The binder covered a patch of β-strands and neighboring loops on a PilZ domain-containing protein from Acidobacteriota, a surface that mixes hydrophobic side chains with several arginines. All structures and binding effects described here were predicted by computation, and none was measured.

Target sequence: MEEPSVQNRRHPRYLADLEVIIYRQEDAIRAHIAQISRGGCLIFPPLPDPAASQLKMSFRLGEDLPYTNCKGEVAYSINDRGTGVVFTEISRYNQDLITDYFERRLAAQKQPGA

Starting binder, 66 residues: HLNLDGFSEEDKAALRAVLQEAIAKNFTKEEFIIKAADVLDFSQVQEVQKGMSTESPKEILKEVNQ

The two are predicted to dock like this:
Amino acid sequence: MEEPSVQNRRHPRYLADLEVIIYRQEDAIRAHIAQISRGGCLIFPPLPDPAASQLKMSFRLGEDLPYTNCKGEVAYSINDRGTGVVFTEISRYNQDLITDYFERRLAAQKQPGA
Amino acid sequence: HLNLDGFSEEDKAALRAVLQEAIAKNFTKEEFIIKAADVLDFSQVQEVQKGMSTESPKEILKEVNQ
Repeated sequence: MEEPSVQNRRHPRYLADLEVIIYRQEDAIRAHIAQISRGGCLIFPPLPDPAASQLKMSFRLGEDLPYTNCKGEVAYSINDRGTGVVFTEISRYNQDLITDYFERRLAAQKQPGA
Repeated sequence: HLNLDGFSEEDKAALRAVLQEAIAKNFTKEEFIIKAADVLDFSQVQEVQKGMSTESPKEILKEVNQ
């Protein structure tokens, strides 16, 4: 059912494995982003005590790229799948970085460079 | 009640398919969200989850079909 990201989708989702730090009022949690789009991400392992609450997040798309800092809200949390987060405050620049990074990786997989 | 303003016709078709499967197989809410998350973006799943707090899958399907 899933299609390539380029056709008529508003926010294609990309498979990922990015380290992320989740900052909540009293703690910071190391986790991974398993999927990401311009509009949100899937966090694994699922966050403990996942209320519908505001989060701050820090991750980077690659070792050569600056950290992306943004805010999100828990949308759902499923054991064995993770915690889905909607980005509520993220710059257009960081959203564009996400799409540019993953679209370049997908293009390179089909047309490997020298 | 479900706000479909952020759903394309392709998104609605995908949601329709998951709802039909959920009705046919009597999905739990968790099973439904797993399938919906495979085909919709995070904010769209959040919207559907909100609708499910007050409506059955059959009622939501009627809204999507209008």

The binder's second and third helices and the loop between them formed the initial interface. Each mutant was compared with the template, meaning the best design up to that point.

## Mutant 1: V45K/Q46E

In the binder's third helix, V45 lay against target Y76, and Q46 against target A75 and V86. V45K/Q46E was predicted to destabilize the complex severely. No reliable binding mode emerged. Placing charges against these largely nonpolar residues was probably costly, although neither substitution was tested alone.

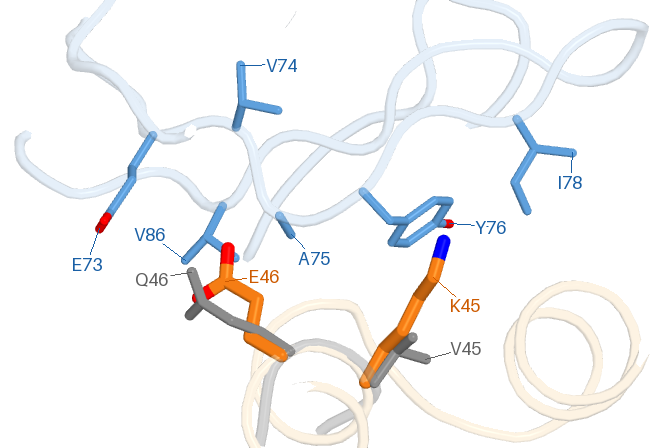
V45K/Q46E overlaid on the template's pose near target A75, Y76 and V86, with old side chains gray, new ones orange and target residues blue. These views use one predicted model apiece and draw its polar contacts as dashes; the text goes by what most predictions agree on, which may be fewer bonds.

## Mutant 2: E30W

Binder E30, in the second helix, rested against target I78. Predicted binding was greatly reduced by E30W. The mutant could not be placed with confidence, suggesting that a rigid, uncharged ring was a poor replacement for the flexible glutamate.

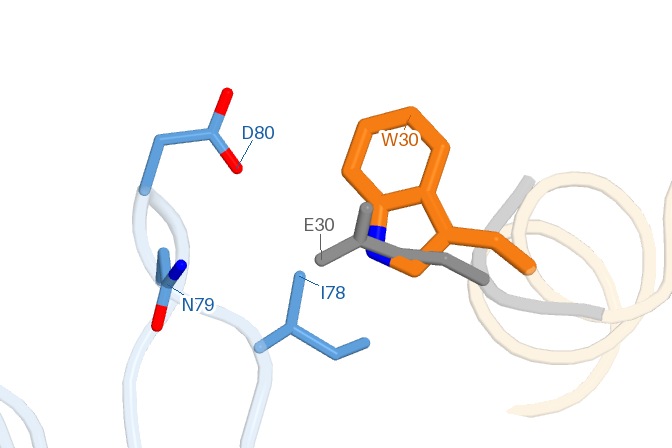
E30W with target I78, N79 and D80.

## Mutant 3: I33F

One turn along, binder I33 touched both Y76 and I78 of the target. I33F was computed to be unfavorable. The phenylalanine lost Y76 and only grazed I78, so its flat ring apparently fitted less well than a branched aliphatic chain.

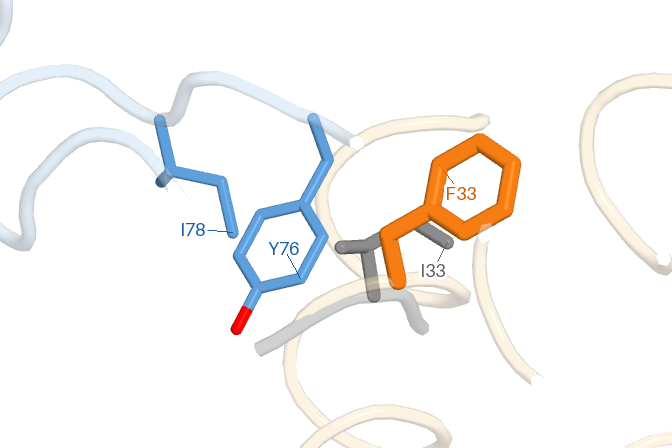
I33F with target Y76 and I78.

## Mutant 4: A37E/L40Q

Binder A37, in the second helix, touched target Y76 and hydrogen-bonded through its backbone to target R13, which the binder's loop residue L40 just brushed. A37E/L40Q was a much poorer predicted binder. Its position on the target was unresolved. Glutamate may have crowded Y76, or glutamine may have weakened the loop's hydrophobic packing, but the effects could not be separated.

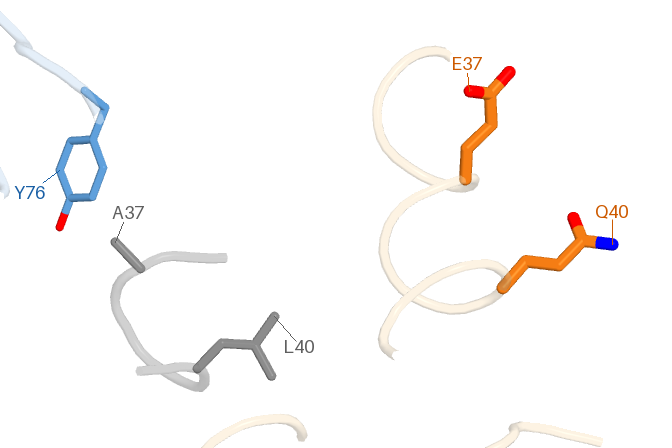
A37E/L40Q overlaid on the template's pose beside target Y76.

## Mutant 5: F42D

Binder F42, in the third helix, sat in a pocket formed by target R13, G40, C41, L42, Y76 and G84. F42D was predicted to impair binding severely. No dependable pose remained, probably because aspartate left the pocket underfilled and introduced a charge among mostly nonpolar groups.

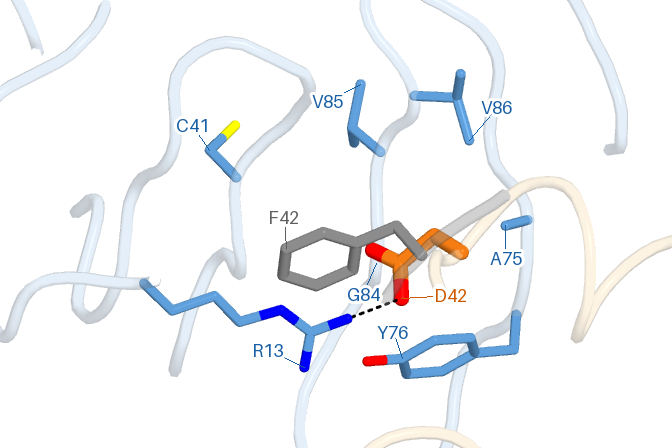
F42D with target R13, C41, Y76, G84 and V86.

## Mutant 6: D41S

In the binder's loop, D41 formed a hydrogen bond with target S37. With D41S, predicted binding was improved, and this mutant became the template. The serine lay against target H11. The binder's first helix also joined the interface, with E10 touching target R10 and D11 both touching and hydrogen-bonding to target H11. Binder D38 lost its backbone bond to target R13, and F42 its contact with target Y76. The smaller side chain may have let the target's N-terminal loop settle closer.

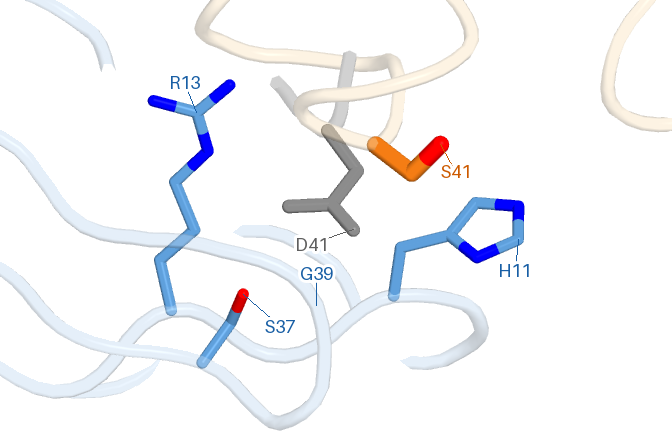
D41S with target H11, R13 and S37.

## Mutant 7: F42I

Binder F42 now contacted target R13, S37, G40, C41, L42 and G84. F42I was computed to be highly unfavorable. Isoleucine kept C41 and G84 and reached target Y76 and V86, but lost the other four. Binder Q49 gained a hydrogen bond to the backbone of target A75, while the first helix lost its contacts with target R10 and H11. Hydrophobicity alone was evidently no substitute for the ring's shape.

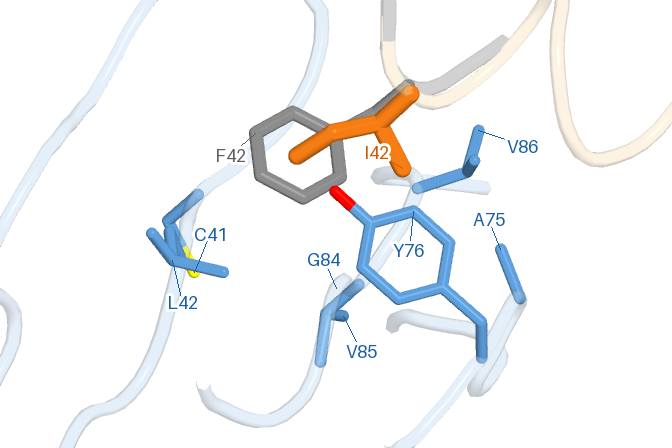
F42I with target C41, Y76, G84 and V86, the old binder overlaid on the new pose.

## Mutant 8: S41N

S41N replaced the binder serine that lay against target H11. The substitution was predicted to destabilize the complex. Asparagine only skimmed target R10 and R13. Binder A37 gained contact with target Y76, but D11 lost target H11 and F42 lost target S37. Like the original aspartate, asparagine may have been too large to let H11 approach.

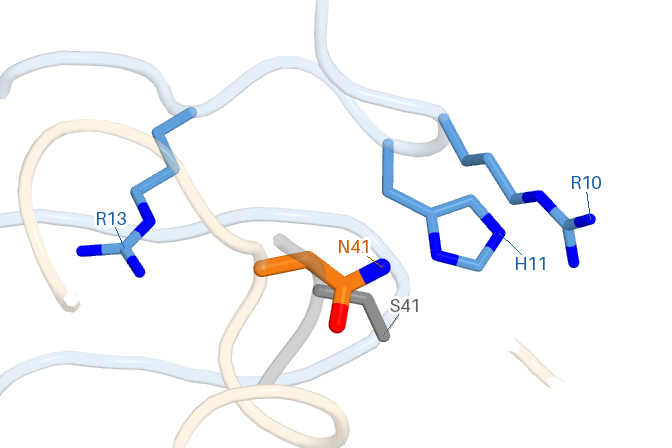
S41N with target R10, H11 and R13.

## Mutant 9: S41I

S41I put a bulky hydrophobic group at the same binder position beside target H11. Predicted binding was sharply reduced. Isoleucine touched target R9 and R10 instead, and binder A37 met target Y76, but binder E10 and D11 lost their hold on target R10 and H11. The D11 contacts had thus appeared only with serine, the smallest and apparently best-fitting residue tried at position 41.

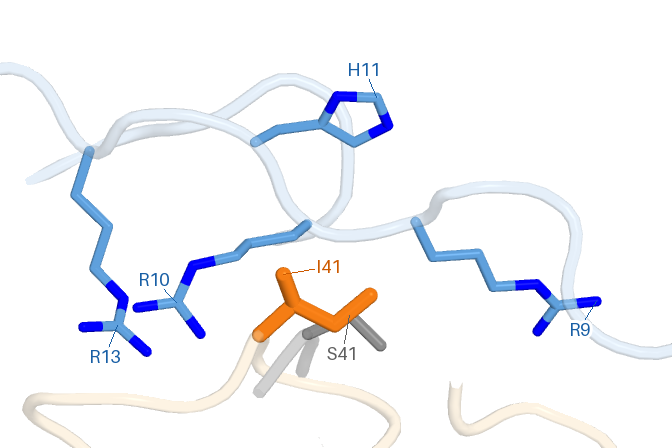
S41I with target R9, R10, H11 and R13.

## Mutant 10: E30P

E30P altered the second-helix glutamate that rested on target I78. The result was a far poorer predicted binder. As with tryptophan, no credible pose was found. Both residues lack glutamate's charge and flexibility, and proline may also have distorted the helix.

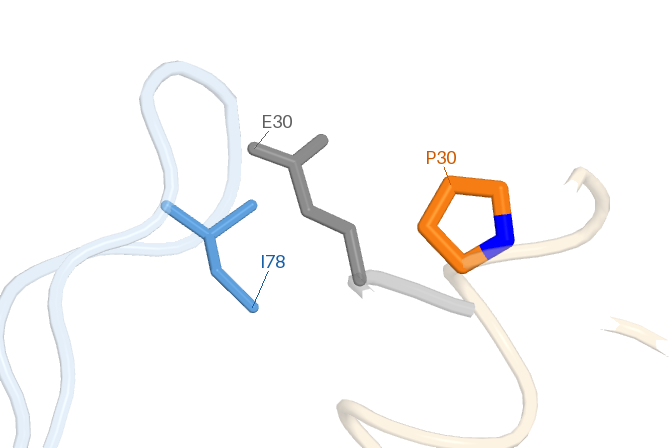
E30P overlaid on the template's pose beside target I78.

## Mutant 11: V39T

At the end of the binder's second helix, V39 made a backbone hydrogen bond to target N8. V39T was predicted to stabilize the complex and was carried forward. Threonine kept that bond and added two to target R10, one from its backbone and one from its side chain. It resembles valine in shape, so the gain probably came from supplying a hydroxyl to this polar loop with little change in packing.

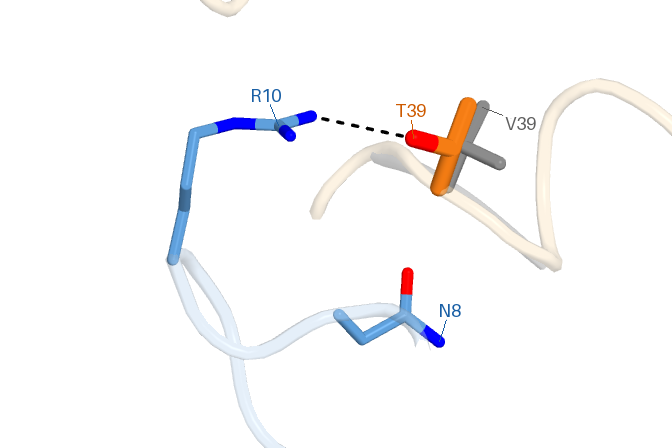
V39T with target N8 and R10.

## Mutant 12: A37P

The backbone of binder A37 was hydrogen-bonded to target R13. A37P was computed to be strongly unfavorable. The model gave no trustworthy arrangement of the two chains. Proline cannot donate a helical hydrogen bond and probably bent the segment that met R13.

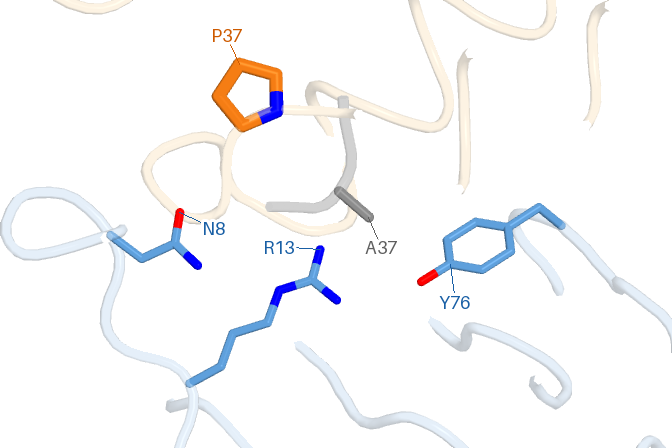
A37P overlaid on the template's pose near target N8, R13 and Y76.

## Mutant 13: L40P

In this template, the binder's loop residue L40 also made a backbone hydrogen bond to target R13. L40P was predicted to impair binding greatly. The binding mode became uncertain, perhaps because proline's restricted backbone could not adopt the shape the loop needed.

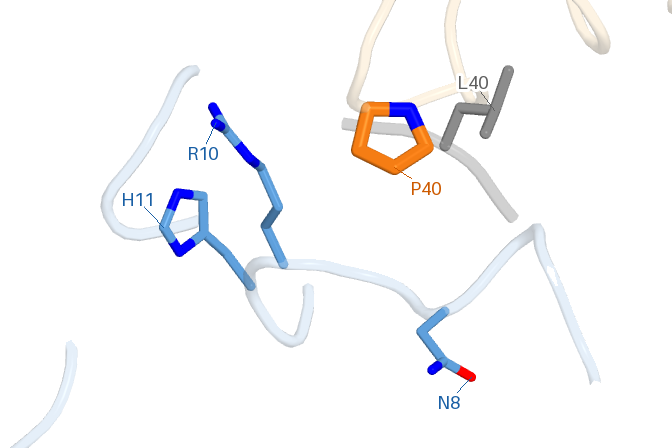
L40P with target N8, R10 and H11.

## Mutant 14: F42Y

F42Y added a hydroxyl to the binder ring, which was then surrounded by target R13, S37, G40, C41, L42, Y76 and G84. Predicted binding was much reduced. No convincing pose was obtained, suggesting that the pocket had little room for an extra polar group.

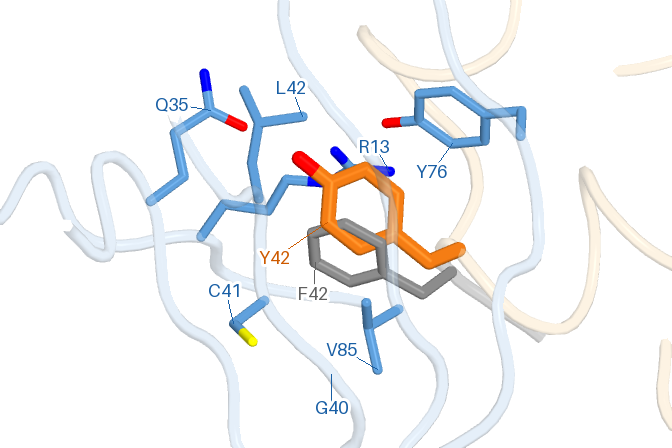
F42Y overlaid on the template's pose among target R13, G40, C41, L42 and Y76.

## Mutant 15: G51A/M52T

Neither G51 nor M52, in the binder's third helix, touched the target consistently. G51A/M52T was a better predicted binder and became the template. The new residues made no lasting target contact either, so contacts did not explain the gain. Alanine favors helices more than glycine does and may have steadied the fold, but neither substitution was isolated.

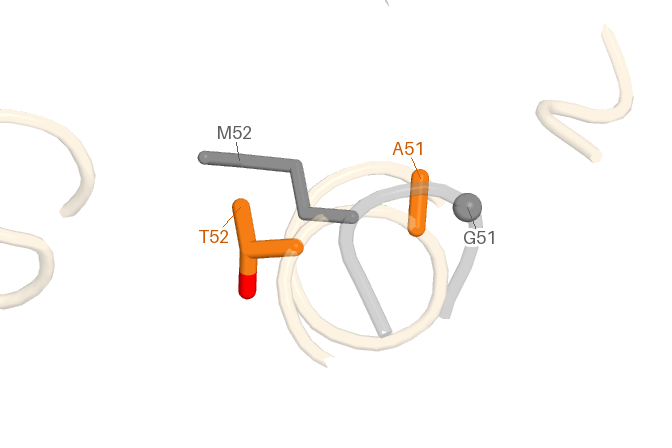
G51A/M52T, with no target residue close enough to be drawn.

## Mutant 16: F42Y

F42Y was made in the new template, where the binder's phenylalanine occupied the same target pocket. It was predicted to destabilize the complex greatly. This time a pose was obtained, in which tyrosine hydrogen-bonded to the backbone of target L42 and reached target V86 but lost target S37 and Y76. Binder T39 also lost all its hydrogen bonds to target N8 and R10. Accommodating the hydroxyl probably shifted the binder away from that loop.

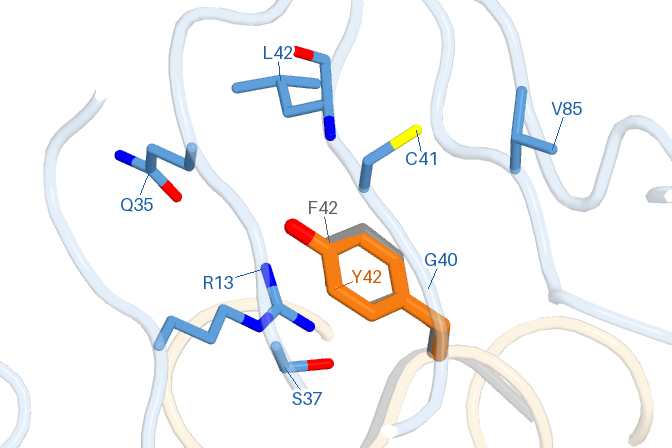
F42Y with target R13, S37, G40, C41 and L42.

## The best design and the target's preferences

The best design, V39T/D41S/G51A/M52T, was a far better predicted binder than the starting sequence, and its interface was modelled with confidence.

Final sequence: HLNLDGFSEEDKAALRAVLQEAIAKNFTKEEFIIKAADTLSFSQVQEVQKATSTESPKEILKEVNQ

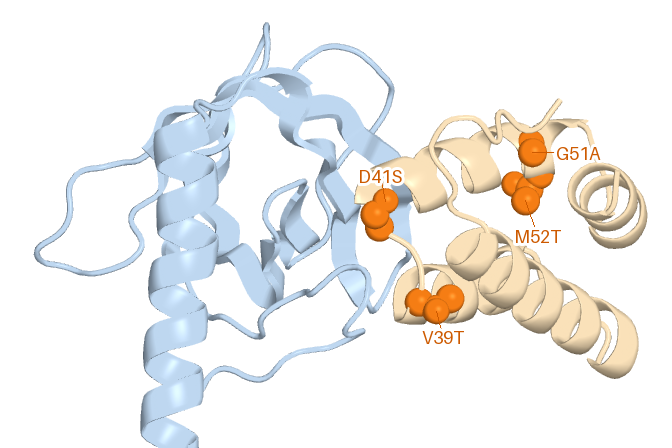
The final complex, with the target pale blue, the binder pale orange and the side chains of V39T/D41S/G51A/M52T as orange spheres.

The predictions favored phenylalanine at binder position 42, in the pocket around target G40, C41, L42 and G84, over aspartate, isoleucine or tyrosine. Beside it, binder I33, A37 and V45 covered target Y76, and E30, I33 and I34 covered target I78. Isoleucine was preferred to phenylalanine at 33, and glutamate to tryptophan or proline at 30. Binder Q46 lay over target A75 and V86 and hydrogen-bonded to E73 and the backbone of V74, and charging positions 45 and 46 together was disfavored.

Against the target's N-terminal loop, the predictions favored small hydroxyl-bearing residues: threonine at binder position 39 to bond with R10, and serine, rather than anything larger, at 41 beside H11. Binder D11 supported them with a salt bridge to target R10 and, like Q44, a hydrogen bond to target H11. The backbones of binder A37 and L40 held target R13, and proline was disfavored at both. Away from the interface, the models preferred A51 and T52 as a pair.